Side-chain choices for a minibinder against an Actinomyces DUF4913 protein

The starting design is a 79-residue minibinder that lays its second and third helices against a DUF4913 domain-containing protein from Actinomyces.

Target: MSTHTHAESTADAAENPPLQYQTVAEFVEDYIASVYNRPVTQHGTHWCPMWWYHAEAVEIFMGLWQSWEHMRVNDGPCWLVKWKTYYFYSLMREVTGPEGPFYGCSPREGHAEPEHPDGMPVEAAPVDVFTPRE

Starting design: SRIERQIEAVKRIKAALPPEDRESREALSRLLKQLEHFRRRGRPEYGSQVIEGVARYLERRGASPSLIRALRRAENIPN

Co-folded model of the target and the binder:
């Protein structure tokens, strides 16, 4: 047991799929940033080097990473074209677009606080409007 | 829960940082905000992912190896 806890790990037993990237951070840094290298402009692509400060970006990159790993193993030889077509370009346009979470950030200046750092403001919904009458 | 233990671990790591290490302290403050966000949203599986992101960022900026090891221990807290 003790000699196996260092090398054996149940990860080798098929409980853990053979990932190309072990974390979303590795995926973003070693794949996304390399293959989606675009000029950063105010009216085009925006980028935050501290992308992990943005919950929306983290969620999108998690989905991109998980689907990349899944499709790479399961979708046959056309998987990458499918992945790019189904998910990659549209989601990257959303996250890096002028209305996306990286707006106001830049590679040079770094992260800028959004207008609503605690989320879009809301007011409590009227309870009686949404409560069943009977 | 795992993410609640991760939050507590990161708080302890931040409290142990030198006051003059403003960059690491700011990064850990923002990490805590993200961990709390994912805890509140019922997405505790993202905790390890954001800790690793911060660890890689600080490592590239020359943060001490002991800080990086502490963050990775928090990342790998057992379920």
């Amino acid at each position: 047991m003790s000699t196996h806890t260092h090398a054996e790990s149940t990860a080798d037993a098929a409980e853990n799929p053979p990932l190309q990237y072990q974390t979303v951070a590795e995926f973003v840094e070693d794949y996304i940033a390399s293959v989606y290298n675009r000029p950063v402009t105010q009216h085009g692509t925006h980028w935050c080097p501290m992308w992990w400060y943005h919950a929306e970006a983290v969620e999108i990159f998690m989905g991109l990473w998980q689907s990349w790993e899944h499709m790479r193993v399961n979708d046959g030889p056309c998987w990458l074209v499918k992945w790019k077509t189904y998910y990659f370009y549209s989601l990257m346009r959303e996250v890096t677009g002028p209305e996306g979470p990286f707006y106001g950030c830049s590679p040079r200046e770094g992260h800028a606080e959004p207008e609503h750092p605690d989320g879009m403001p809301v007011e409590a919904a009227p309870v009686d409007v949404f409560t069943p009458r009977e | 829960s795992r993410i609640e233990r991760q939050i507590e671990a990161v708080k302890r790591i931040k409290a142990a940082l030198p006051p003059e290490d403003r960059e690491s302290r700011e990064a850990l403050s923002r990490l805590l905000k993200q961990l709390e966000h994912f805890r509140r949203r019922g997405r505790p599986e993202y905790g390890s992912q954001v800790i690793e992101g911060v660890a890689r960022y600080l490592e590239r900026r020359g943060a001490s190896p002991s800080l990086i090891r502490a963050l990775r221990r928090a990342e790998n807290i057992p379920n």

The binder's second helix runs along target W52, Y53 and A55. Its third helix covers target V24, W52 and M62 and reaches acidic E29. All structures and outcomes here come from computation, with no affinity measured. Each variant mutates the working design, the best-ranked binder so far.

What does Y57->W do where the tyrosine rests against target M50 and W52?

Result: The mutation is predicted to be tolerated but is not kept. Tryptophan touches the same residues, so its larger ring seems to add little.

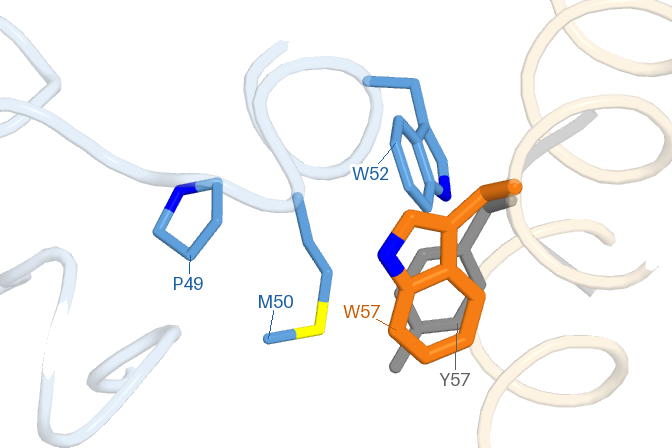
Y57->W beside target P49, M50 and W52, with the old side chain gray, the new one orange and target residues blue. In every panel, a dashed line is a polar contact in that particular model; the text follows the consensus of the predictions, so the two can differ.

How does L31->T with R56->W fare? The leucine has no steady target contact, while the arginine lies against target A25, E26 and E29 and forms salt bridges with E29 and D30.

Result: This variant ranks far worse and cannot be placed reliably on the target. Lost charge pairing may contribute, as may a helix weakened by threonine.

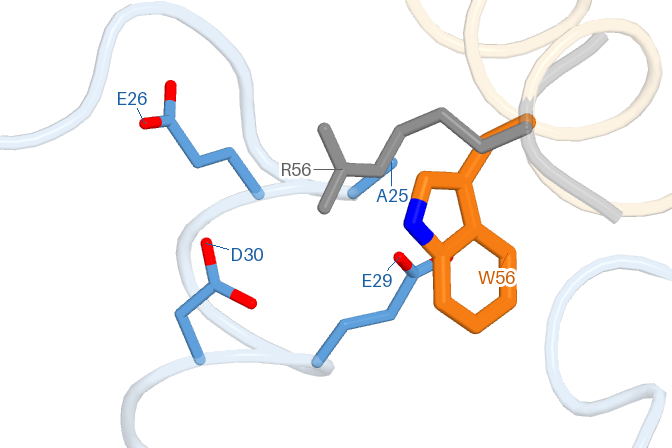
R56->W, overlaid on the working design's pose, with target A25, E26, E29 and D30.

What follows from R30->F with Y46->F? The arginine touches target Y53, hydrogen-bonds to H111 and pairs with E113, while the tyrosine meets target E59 and M62.

Result: The pair is expected to hurt, and its pose is uncertain. Both mutations remove polar groups near target acids, so either could be responsible.

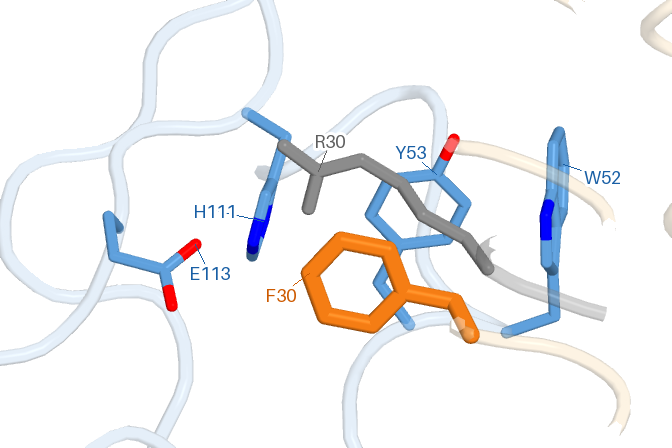
R30->F with target W52, Y53, H111 and E113.

Does E52->L matter where the glutamate leans on target T23?

Result: The ranking is about the same, and glutamate stays. Leucine also touches target T23, suggesting that this contact needs no charge.

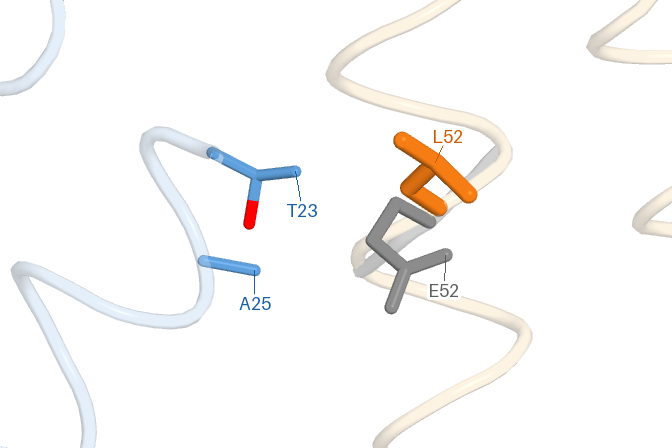
E52->L with target T23 and A25.

What about Q34->K, where the glutamine touches target A55 and hydrogen-bonds to the backbone of target W52?

Result: The variant is predicted to bind more weakly, with no dependable pose. Lysine may be unable to reproduce the shorter, neutral amide's bonding geometry.

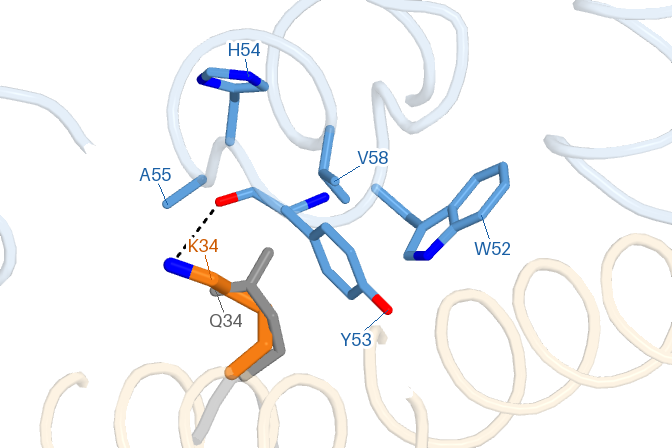
Q34->K with target W52, Y53, H54, A55 and V58.

What happens when E52->D and V54->A shorten side chains that touch target T23 and W52, respectively?

Result: The variant ranks far better and becomes the working design. Aspartate adds a hydrogen bond to target T23, alanine only grazes target W52, and binder R56 loses its salt bridge to target D30. The new bond or reduced crowding could explain the gain, but neither mutation is tested alone.

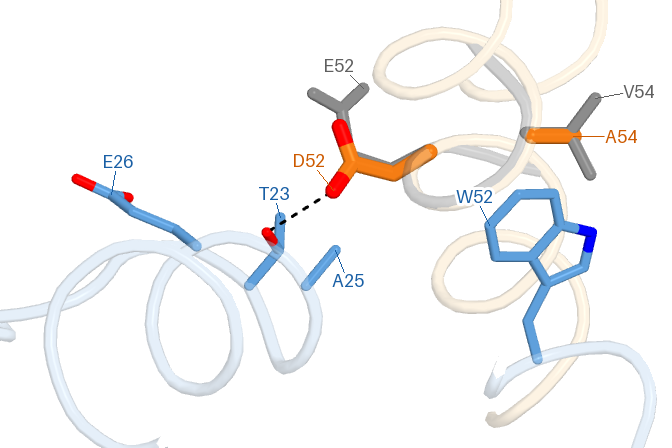
E52->D and V54->A with target T23, A25, E26 and W52.

How do Q34->Y and R60->Y compare with the working design? The glutamine touches target W52 and A55 and bonds to the W52 backbone, while the arginine pairs with target E29.

Result: Together they are predicted to be severely damaging, and no clear pose emerges. The rings probably sacrifice both polar interactions.

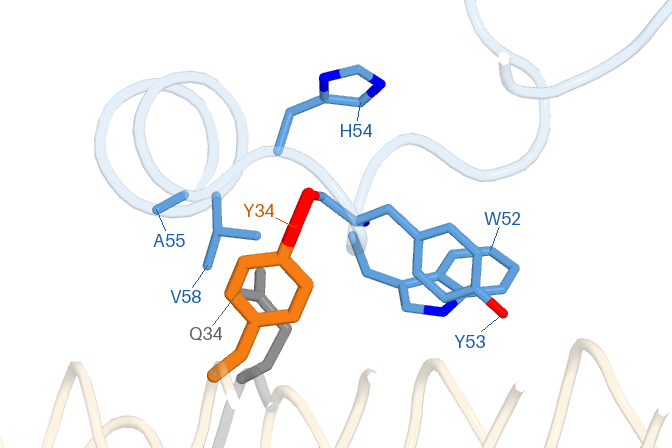
Q34->Y with target W52, Y53, H54, A55 and V58.

What is the effect of Y46->K, where the ring now lies across target V58, E59 and M62?

Result: Predicted binding is much weaker, and the placement is unreliable. Although lysine could pair with the acid, it likely covers the valine and methionine poorly.

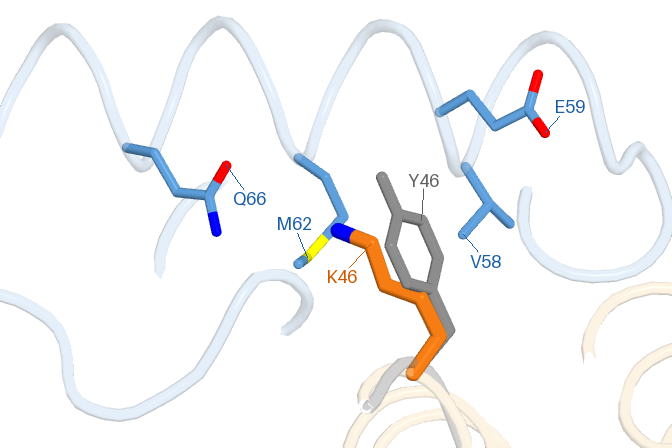
Y46->K, overlaid on the working design's pose, with target V58, E59, M62 and Q66.

Where does R56->Y rank, given that the arginine touches target E26 and E29 and forms a salt bridge with the latter?

Result: It ranks far worse, without a settled pose. This single mutation suggests that the acidic patch favors a flexible, positive partner.

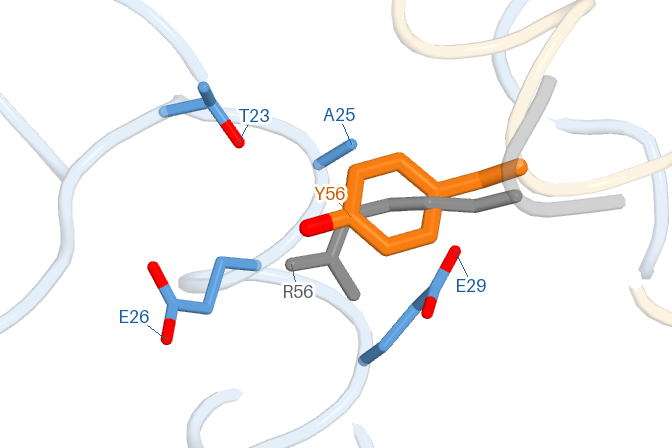
R56->Y with target T23, A25, E26 and E29.

What if Y46->L replaces the ring on target V58, E59 and M62, while R56->L replaces the arginine beside target E26 and E29?

Result: The combination is predicted to impair binding greatly, leaving the pose unresolved. Leucine offers neither a broad ring nor a charge, and either loss may matter.

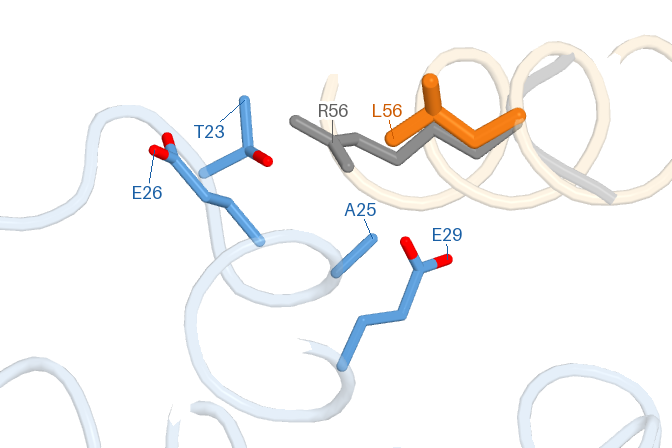
R56->L, overlaid on the working design's pose, with target T23, A25, E26 and E29.

What does G53->I do where glycine only brushes target A25 and W52?

Result: The variant is predicted to bind more tightly, and the mutation is carried forward. Isoleucine nestles against target A25, W51 and W52, apparently filling a hydrophobic gap. Binder Q34 gains a hydrogen bond to the target Y53 backbone, while binder V50 and R56 lose packing against target V58 and E29, respectively.

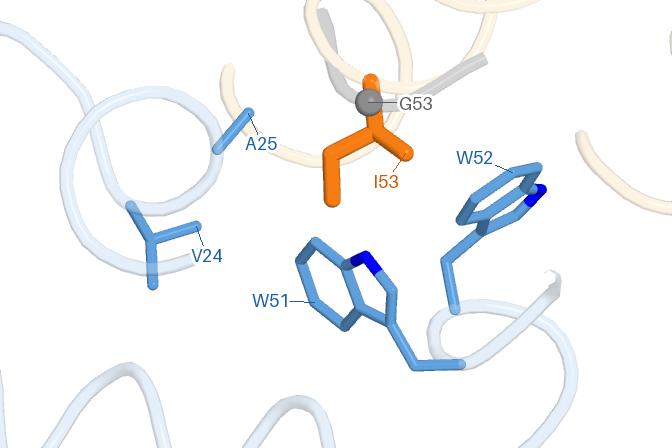
G53->I with target V24, A25, W51 and W52.

How does R30->K fare where the arginine rests on target Y53 and pairs with E113?

Result: It is expected to help and joins the working design. Lysine keeps both interactions and also reaches target W52, as does binder A27, though binder R56 loses contact with target E26. The smaller charged group may let the second helix settle closer.

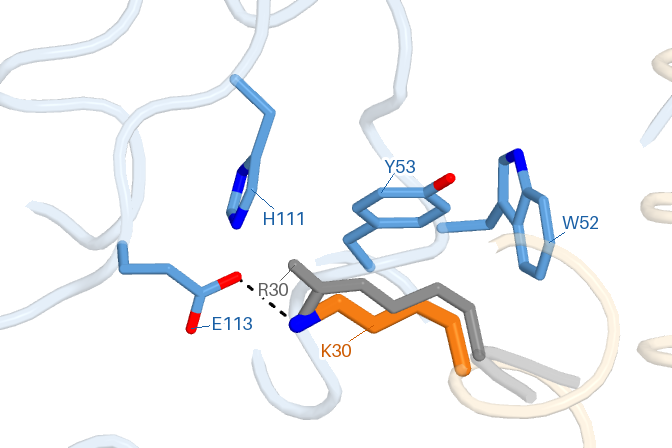
R30->K with target W52, Y53, H111 and E113.

What comes of K30->R with F38->E? The lysine contacts target W52, Y53 and E113, and the phenylalanine covers target V58 and E59.

Result: The pair ranks far worse and has no trustworthy pose. It reverses a favorable mutation and probably adds a penalty by putting an acid beside target E59.

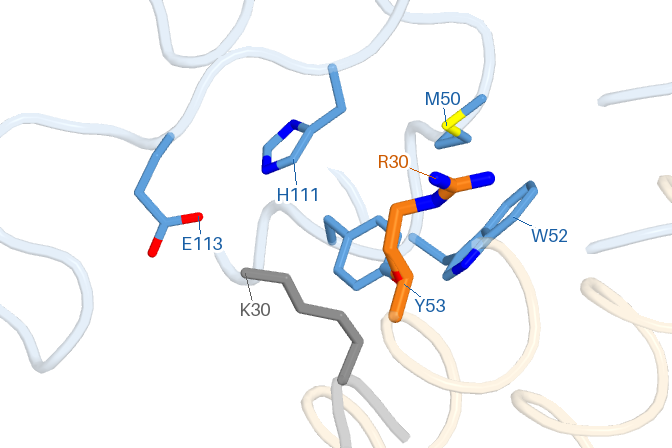
K30->R with target M50, W52, Y53, H111 and E113.

What about A54->F, where the alanine now sits against target W52?

Result: This mutation is predicted to be highly damaging. The ring reaches target W52 and Y53, but binder A27 and K30 lose target W52, and binder I53 loses target A25. Its bulk seems to displace neighboring contacts.

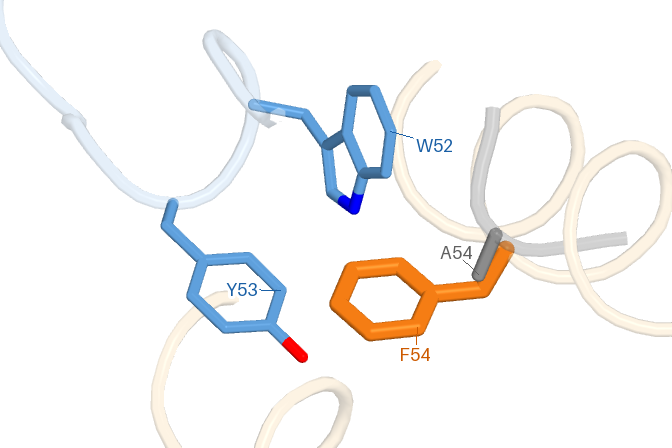
A54->F with target W52 and Y53.

Does R60->K change anything where the arginine forms a salt bridge with target E29?

Result: Predicted binding is essentially unchanged, so arginine stays. Lysine preserves the bridge, and binder R56 regains contact with target E26. Either positive side chain appears to serve.

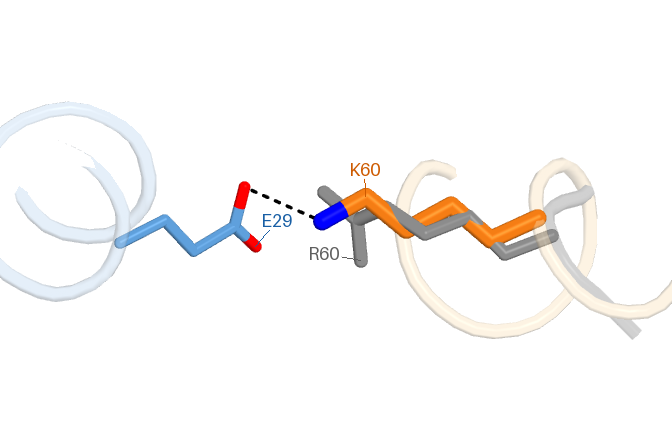
R60->K with target E29.

How does Q49->V rank? The glutamine fits among target T23, V24, M62 and W65 and hydrogen-bonds to the V24 backbone.

Result: It ranks worse. Valine retains only target M62, probably because it lacks both the reach and the amide. Binder D52 also loses its hold on target T23, and binder H37 its hydrogen bond to target E59.

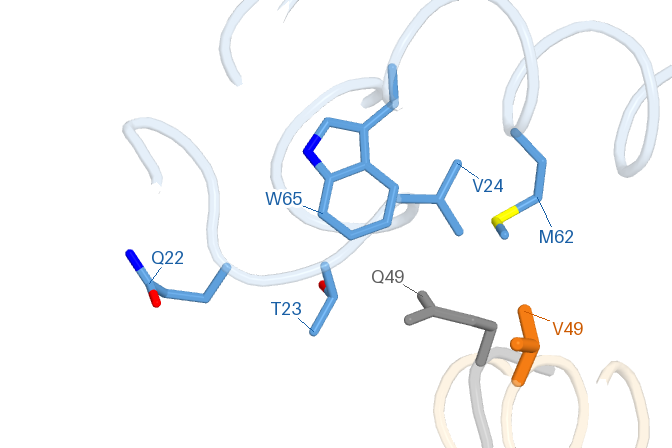
Q49->V with target Q22, T23, V24, M62 and W65.

What do H37->I and D52->L do together? The histidine touches target A55 and hydrogen-bonds to E59, while the aspartate touches and hydrogen-bonds to target T23.

Result: They are predicted to impair binding. Contacts with target A55 and T23 survive, but both hydrogen bonds vanish, a plausible cause. Binder A27, K30 and A54 also leave target W52, although binder F38 gains target A55 and binder R41 gains target E59.

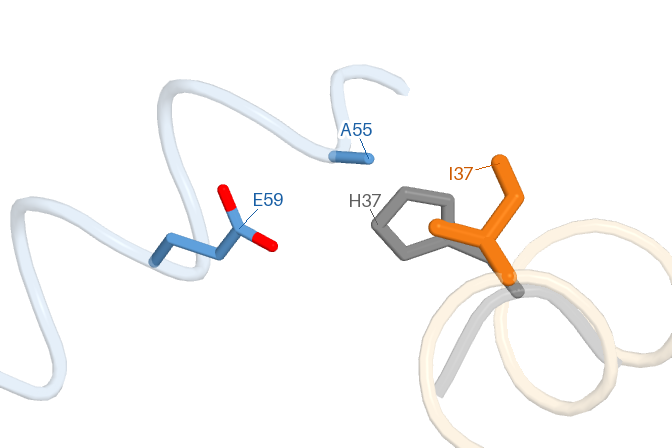
H37->I with target A55 and E59.

The best design overall carries R30->K, E52->D, G53->I and V54->A. It ranks far better than the start, and its interface is predicted with confidence.

Final design: SRIERQIEAVKRIKAALPPEDRESREALSKLLKQLEHFRRRGRPEYGSQVIDIAARYLERRGASPSLIRALRRAENIPN

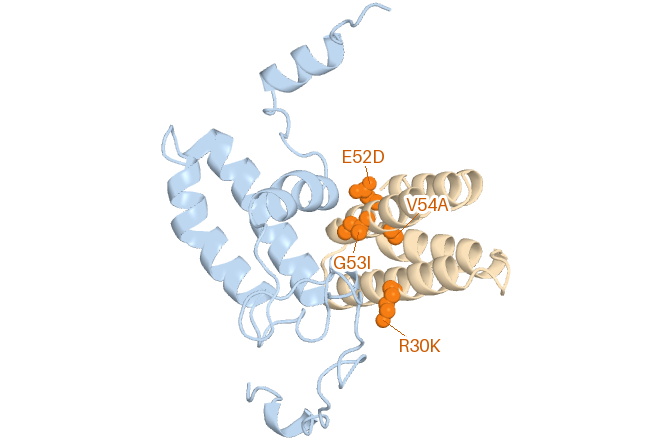
The final complex, with the target pale blue, the binder pale orange and side chains that differ from the start as orange spheres.

The predictions favor a binder that surrounds target W52 with well-fitted side chains: isoleucine at 53, a small residue at 54, an aromatic ring at 57, and lysine at 30, which also pairs with target E113. Binder F38 and Y46 supply rings over target V58 and E59, while positive residues at 56 and 60 meet target E29. Binder Q34 and Q49 hydrogen-bond to the target backbone. Bonds from binder H37 and D52 may help too, though that evidence comes from paired mutations. The predictions argue against bulk at 54, lysine at 34 or 46, valine at 49, and uncharged replacements at 56.